# Reading a nanobody interface through its mutations

The target is a NUMOD4 motif family protein from Mycobacteroides abscessus, possibly just one domain of it. The binder is a nanobody of 118 residues. All structures and binding effects here are computational predictions, with no experimental measurement behind them.

Target sequence: MEEEVWRFVPGHWRYFVSSQGQVYSFRTKRILKPDVVSGRYPRVDLDGKQTVKVHHLVAAAFLGPRPEGALVLHRDDDATNNTLDNIY

Starting binder: QVQLQESGGGLVQPGGSLRLSCIASGRTSSINIMGWFRQVPGKERTFVSGITLLEGSTYYVNSVKGRFTISRDRAKNTVYLQMNSLKPEDTAVYYCAAVAPRSGLYYWGQGTQVTVSS

Modelled complex:
């Protein structure tokens, strides 16, 4: 029913994030493989300068700005499920 | 396997307007994102604006916000860049780009010259 939707990562024109939690780098021309450490949220590196949690990117691109300190949560408590439907 | 054809460049006075078009043809079904870059002699291509084709999400660099508007026609795999309030510093060759993220491919057009004479 729904096709995978892509949006720019706010503030980072070189990166796109999808409704299925995929992050694309325009510089390397690849979907990034998240760095997954046991018990931690998956993260990707942006521009070699910062590491960012994938679910934060999905939320920023699709759900809009959040008040400082607001959490981005997983509905099923699976930190690796970063599809838009699972993020709130 | 995708060709990009830009049009709409030209010579314009400061404060004037131009509208660039970019038509994607060929095997376009996997293209999700299109956009515009520009290049002045002796410098690298720099990003100007982009749009996602399915949802129409847009991005603009700060120097063109409020003056340039990107839009798309999904049925024709075409994007447009409406450039208003043009300044001499907007003078460049403008390149269309198209990205197919899942295929790992991206494409460039041949470029169209925009000249804003002061």

Numbering runs sequentially along each chain and follows no antibody scheme.

The starting binder sits on a face rich in aromatic residues. Its Ile33, in CDR1, rests against target Trp6 and Phe16. In CDR2, Tyr59 meets target Phe8 and Trp13, and Glu55 forms a salt bridge with target Arg7. In CDR3, Val99, Pro101 and Tyr106 cover target Trp6, Tyr24 and Phe26, while Arg102 pairs with target Glu4. The framework contributes Phe37, Phe47 and Trp108 around target Trp13 and Phe26.

Each mutant is built on, and compared with, the best design so far, called the current lead. Mutated positions always belong to the binder.

## Mutant 1: I51M

Problem: Ile51, in CDR2, only grazes target Phe8. Is I51M predicted to compromise recognition of the target?

Solution: No, predicted recognition is essentially unaffected. Methionine also just brushes Phe8, so exchanging hydrophobic side chains probably matters little at so marginal a contact. The starting design remains the current lead.

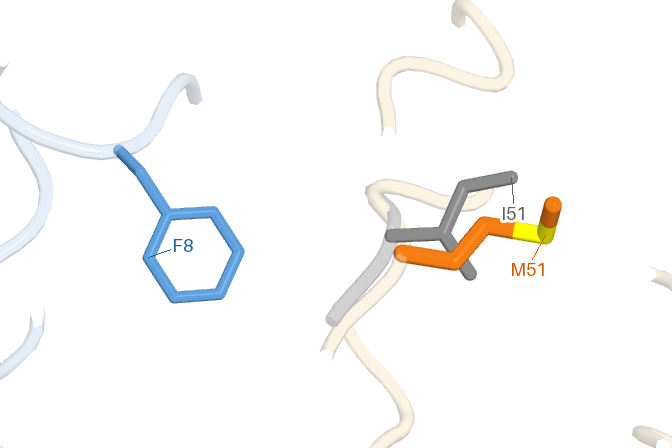
I51M beside target Phe8, with the old side chain in gray, the new one in orange and the target in blue. Here and below, any dashes link polar atoms that lie close in one sampled model; the text follows the consensus of the predictions, so the two can differ.

## Mutant 2: Y106D

Problem: Tyr106, in CDR3, lies against target Phe26 and Lys29 and hydrogen-bonds to the lysine. Tighter or looser binding after Y106D?

Solution: Tighter, by prediction. Aspartate keeps both neighbours and turns the hydrogen bond into a salt bridge. Complementing the lysine's positive charge appears to be worth more than the aromatic ring. Y106D joins the current lead.

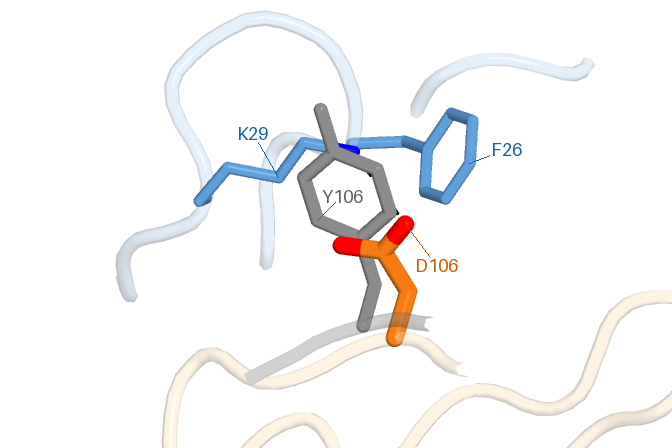
Y106D with target Phe26 and Lys29.

## Mutant 3: E55D + S103E

Problem: Glu55, in CDR2, touches target Val5 and pairs with target Arg7. Ser103, in CDR3, has no lasting contact with the target. Does E55D + S103E make the modelled association less stable?

Solution: No, the modelled association becomes more stable. Asp55 preserves the Val5 contact and the salt bridge, and Glu103 finds no regular partner. A shorter acid might hold Arg7 with less flexibility, or the added charge might help, but the two mutations cannot be credited separately. Both are carried forward.

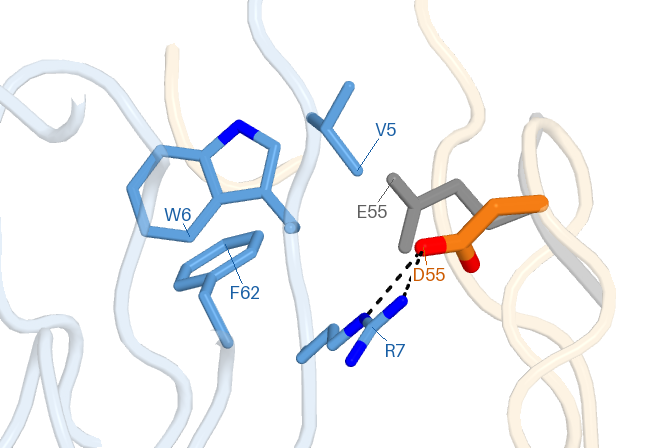
E55D with target Val5, Trp6, Arg7 and Phe62.

## Mutant 4: S57A

Problem: Ser57, in CDR2, rests against target Arg7. Is S57A expected to strengthen binding?

Solution: No, it is predicted to weaken it. Alanine scarcely reaches Arg7. Binder Thr52 also loses target Phe8, and binder Tyr59 loses target Gly11 and Trp13. Serine's hydroxyl may help seat this stretch of CDR2. The current lead keeps Ser57.

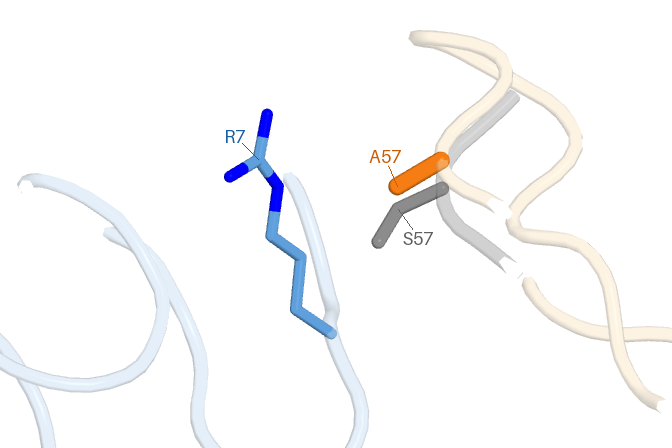
S57A beside target Arg7.

## Mutant 5: S57R

Problem: The same Ser57, touching target Arg7, now becomes long and positively charged. Is S57R likely to make the binder stickier toward the target?

Solution: No, the prediction is less sticky. Arg57 reaches Arg7 but brings like charges together, and the binder's Thr52 and Tyr59 slip off target Phe8 and Gly11, respectively. Repulsion probably adds to the cost of replacing serine. The mutation is dropped.

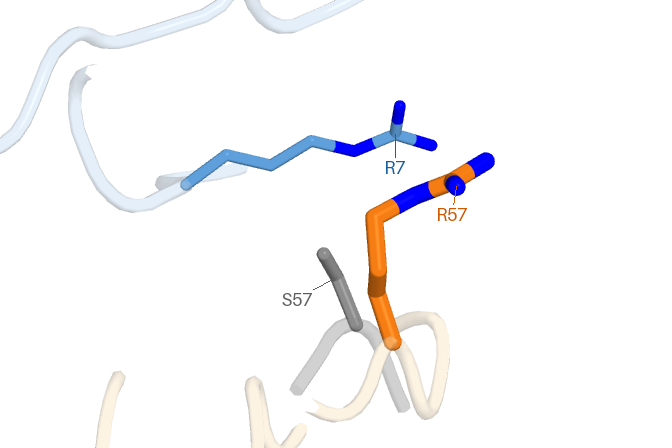
S57R beside target Arg7.

## Mutant 6: V99K

Problem: Val99, in CDR3, nestles against target Tyr24 and Phe26. Could V99K cost the binder some of its grip?

Solution: Yes, the predicted grip loosens sharply. Lysine touches target Phe16 and Phe26 but leaves Tyr24, which now hydrogen-bonds to binder Asp106. That bond evidently cannot make up for placing a long, charged side chain in an aromatic patch. Val99 stays.

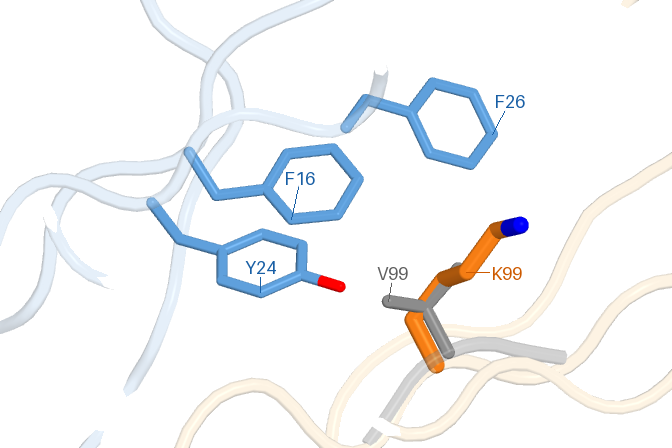
V99K among target Phe16, Tyr24 and Phe26.

## Mutant 7: G104W

Problem: Gly104, in CDR3, makes glancing contact with target Tyr24 and Lys29. Is G104W predicted to compromise recognition?

Solution: Yes, predicted recognition is severely compromised. Tryptophan lies against target Arg30 and Ile31 instead, and these new contacts do not explain the loss. The loop may need glycine's small size or its freedom to adopt unusual backbone angles. The current lead is unchanged.

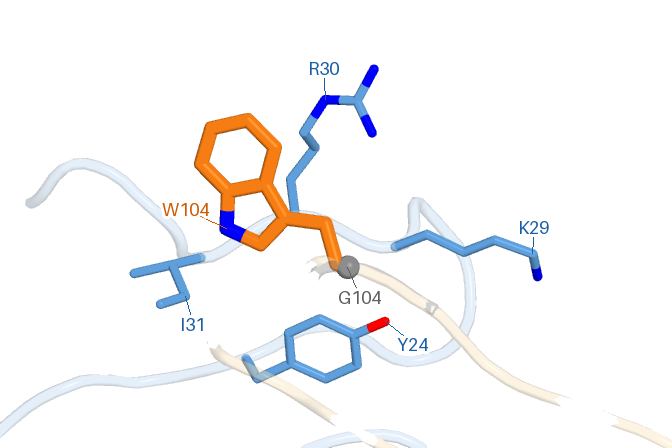
G104W with target Tyr24, Lys29, Arg30 and Ile31.

## Mutant 8: L53I

Problem: Leu53, in CDR2, has no persistent contact with the target. Tighter or looser binding after L53I?

Solution: The model says tighter. Isoleucine makes no lasting contact either, but nearby binder residues adjust. Thr52 trades its contact with target Phe8 for a hydrogen bond to the backbone of target Trp6. Tyr59 goes from simply touching target Gly11 to hydrogen-bonding with its backbone. Branching closer to the main chain may favor a better-fitting loop shape. L53I enters the current lead.

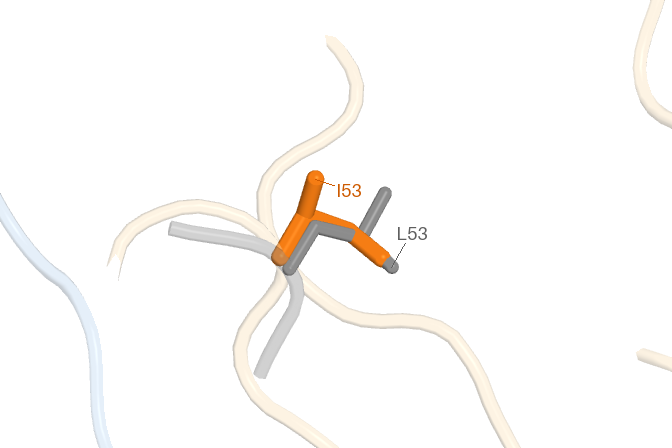
L53I, with no target residue close enough to be drawn.

## Mutant 9: S57I

Problem: In the updated lead, Ser57 still leans on target Arg7. Does S57I make the modelled association less stable?

Solution: Yes, it becomes far less stable in the model. Isoleucine still touches Arg7, but binder Thr52 and Tyr59 lose their hydrogen bonds to the target backbone, and binder Leu54 leaves target Val5. New contacts, from binder Thr52 to Arg7 and binder Arg102 to target Gln22, do not compensate. A branched, nonpolar side chain seems to unseat CDR2. Serine is retained.

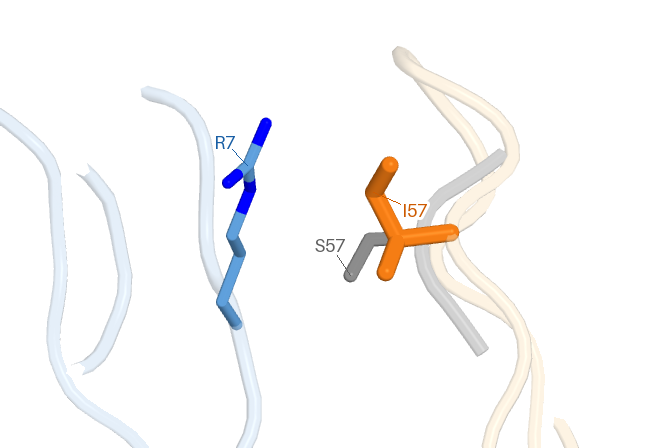
S57I beside target Arg7.

## Mutant 10: I33P

Problem: Ile33, in CDR1, now fits against target Trp6, Phe8 and Phe16. Is I33P expected to strengthen binding?

Solution: No, predicted binding is much weaker. Proline touches the same rings, so the contacts alone give no explanation. It may fill the space less completely, or distort a backbone that it both stiffens and deprives of an amide hydrogen. The mutation is dropped.

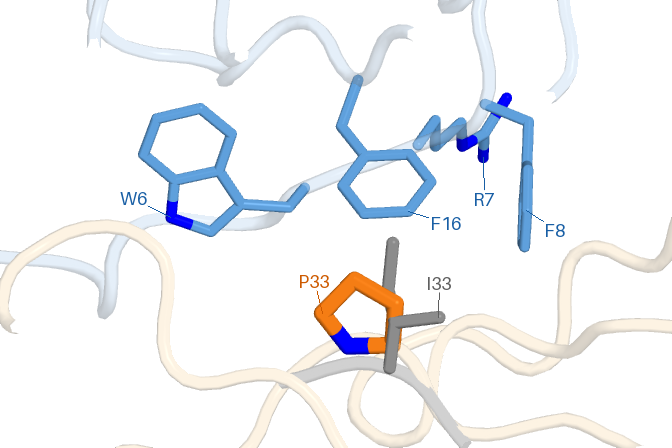
I33P with target Trp6, Arg7, Phe8 and Phe16.

## Mutant 11: I33V + R102S

Problem: Ile33 contacts target Trp6, Phe8 and Phe16. Arg102, in CDR3, forms a salt bridge with target Glu4, hydrogen-bonds to target Gln20 and lies against target Trp6 and Ile31. Is I33V + R102S likely to make the binder stickier?

Solution: No, it is predicted to be far less sticky, and the model cannot place it reliably on the target. Valine trims a hydrophobic side chain, while serine lacks arginine's charge and reach. Either or both could be responsible. Neither mutation is kept.

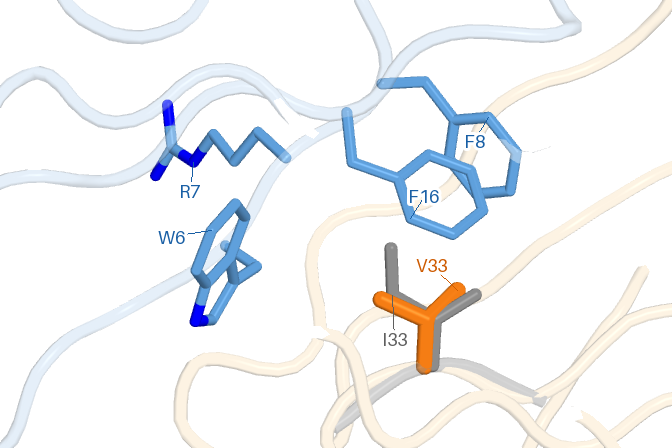
I33V with target Trp6, Arg7, Phe8 and Phe16.

## Mutant 12: I33Q

Problem: Ile33, against target Trp6, Phe8 and Phe16, is now exchanged for a polar residue. Could I33Q cost the binder some of its grip?

Solution: Yes, much of the predicted grip is lost. No trustworthy binding arrangement emerges, so new contacts cannot be assigned. An amide would probably be poorly satisfied among these rings. Together with the proline result, this suggests that both isoleucine's shape and its nonpolar character matter. Ile33 stays.

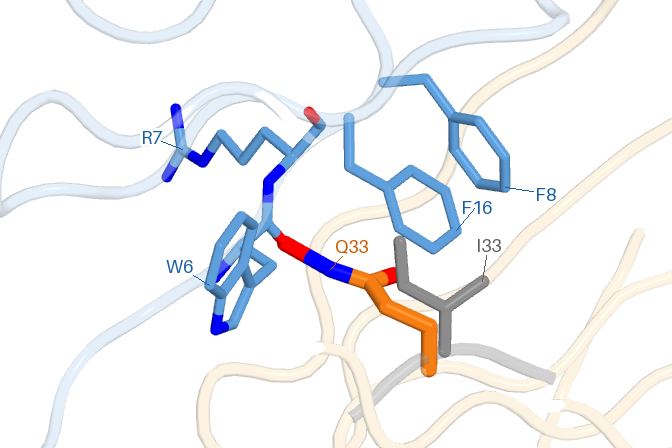
I33Q with target Trp6, Arg7, Phe8 and Phe16.

## Mutant 13: L54Y

Problem: Leu54, in CDR2, covers target Glu3 and Val5. Is L54Y predicted to compromise recognition?

Solution: Yes, recognition suffers in the prediction. Tyrosine keeps Glu3 but loses Val5. Binder Thr52 now touches target Trp6, Arg7 and Phe8, yet gives up its hydrogen bond to the Trp6 backbone. The larger ring probably shifts the loop into a poorer fit. The current lead keeps Leu54.

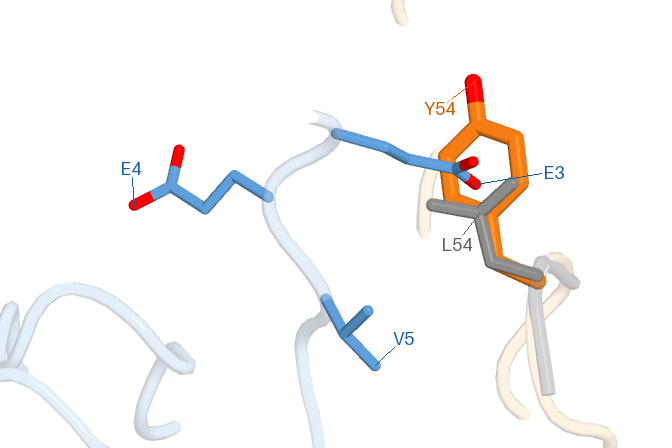
L54Y with target Glu3, Glu4 and Val5.

## Mutant 14: D55Y

Problem: Asp55 touches target Val5 and forms a salt bridge with target Arg7. Tighter or looser binding after D55Y?

Solution: Much looser, according to the model. Tyrosine keeps Val5 but cannot supply the salt bridge. The hydrogen bonds from binder Thr52 and Tyr59 to the target backbone also disappear. Farther away, binder Val99 loses target Phe16, while binder Arg102 gains target Gln22. An acid here likely anchors CDR2, and Asp55 stays.

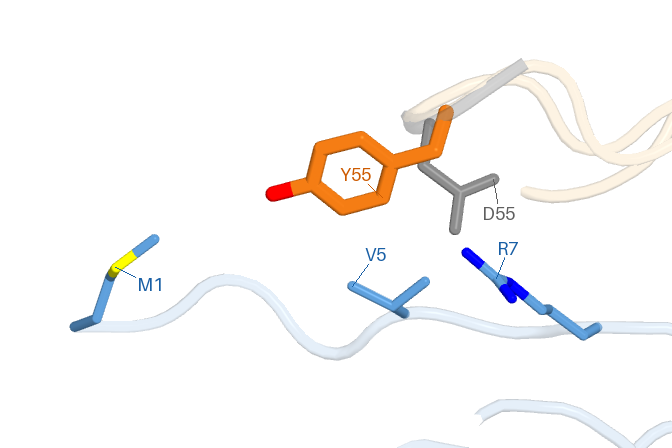
D55Y with target Met1, Val5 and Arg7.

## Mutant 15: S57Y

Problem: Ser57, next to target Arg7, is replaced by a ring that also carries a hydroxyl. Does S57Y make the modelled association less stable?

Solution: Yes, modelled stability falls. Tyrosine still touches Arg7, and the contacts offer no clear cause. Since alanine, arginine and isoleucine also fare worse, the position seems to favor a side chain that is both small and polar. The current lead is unchanged.

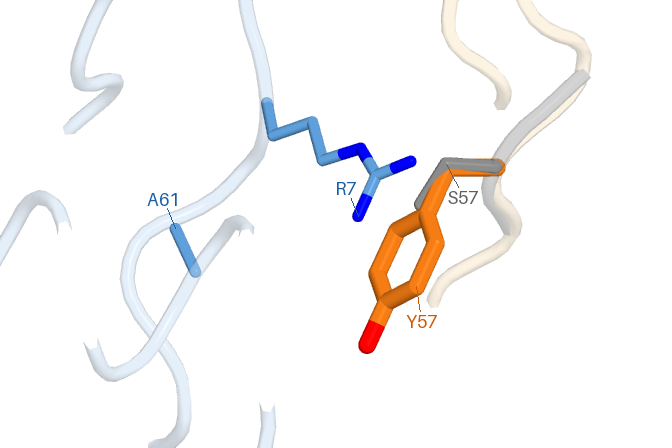
S57Y with target Arg7 and Ala61.

## Mutant 16: P101S

Problem: Pro101, in CDR3, lies against target Trp6 and Tyr24. Is P101S expected to strengthen binding?

Solution: No, it is predicted to weaken binding greatly, leaving the binder's placement uncertain. Proline presents a nonpolar ring to the aromatic residues and restrains the loop, and serine probably sacrifices both benefits. Pro101 is retained.

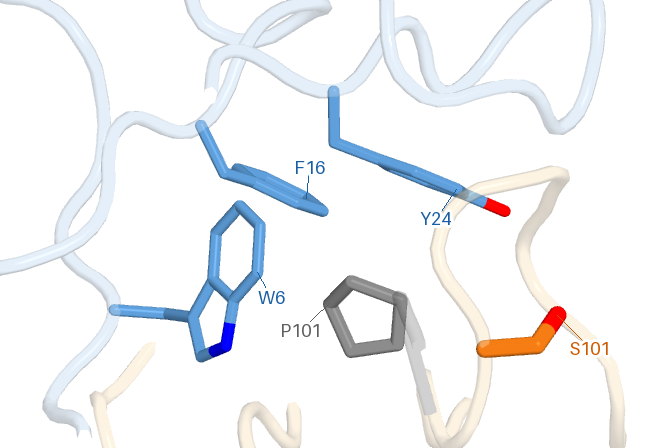
P101S laid onto the earlier design's pose, with target Trp6, Phe16 and Tyr24.

## Mutant 17: G50A

Problem: Gly50, in CDR2, is only just in contact with target Phe8. Is G50A likely to make the binder stickier?

Solution: No, the prediction is much less sticky. The added methyl group does press on Phe8, and binder Arg102 picks up target Gln22. However, binder Ile33 loses Phe8, and binder Thr52 and Tyr59 lose their hydrogen bonds to the target backbone. Glycine apparently leaves room that the ring needs. The mutation is dropped.

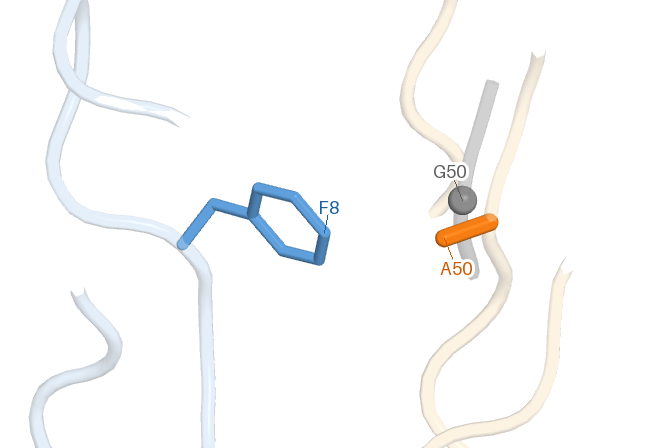
G50A beside target Phe8.

## Mutant 18: D106I

Problem: Asp106 rests on target Phe26 and forms a salt bridge with target Lys29. Could D106I cost the binder some of its grip?

Solution: Yes, the predicted grip loosens. Isoleucine touches both residues but cannot pair with the charge. Binder Thr52 and Arg102 also lose their hold on target Trp6, although Thr52 gains target Arg7 and Phe8, and binder Tyr59 lies closer against target Gly11. As with tyrosine, contact without a negative charge appears less useful here. Asp106 stays.

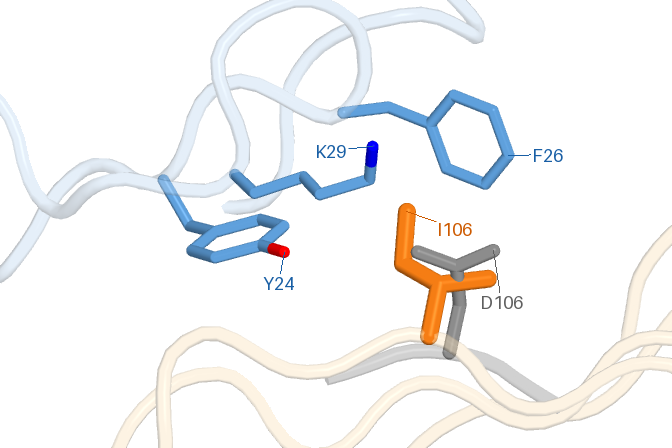
D106I with target Tyr24, Phe26 and Lys29.

## The final design

The best design overall is mutant 8, which carries L53I + E55D + S103E + Y106D. It is predicted to bind far better than the starting nanobody, with moderate confidence in the modelled interface.

Final binder: QVQLQESGGGLVQPGGSLRLSCIASGRTSSINIMGWFRQVPGKERTFVSGITILDGSTYYVNSVKGRFTISRDRAKNTVYLQMNSLKPEDTAVYYCAAVAPREGLDYWGQGTQVTVSS

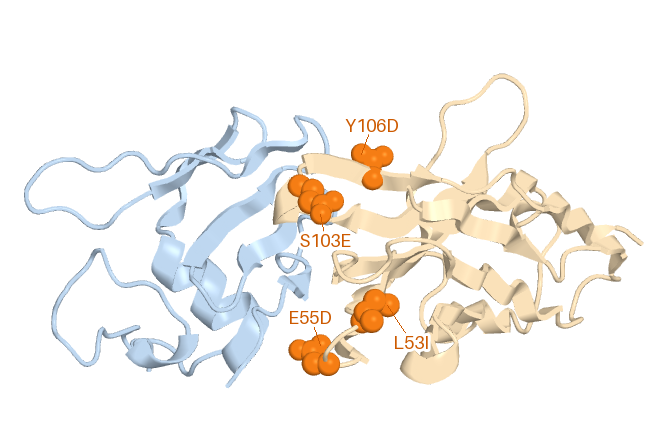
The whole final complex, with the target in pale blue, the binder in pale orange and the side chains that differ from the start as orange spheres.

## What this target wants from a binder

The predictions favor compact, nonpolar side chains against the target's aromatic face: Ile33 on Trp6, Phe8 and Phe16, Val99 on Phe16, Tyr24 and Phe26, and Pro101 on Trp6 and Tyr24. Binder Phe37, Phe47 and Trp108 extend that surface, though their roles are untested.

Around this core, the models favor complementary charges, with binder Asp55 facing target Arg7 and binder Asp106 facing target Lys29. Binder Arg102 likewise pairs with target Glu4, but its contribution, like that of binder Glu103, is never isolated.

In CDR2, the preferred combination is Ile53, Leu54 and a small, polar Ser57, with Thr52 and Tyr59 hydrogen-bonding to the target backbone. The predictions argue against filling the space at binder Gly50 or Gly104, putting polar or charged groups into the aromatic core, and trading either aspartate for an uncharged, bulkier residue. An added contact can cost more than it gains when it disturbs the fit of its neighbours.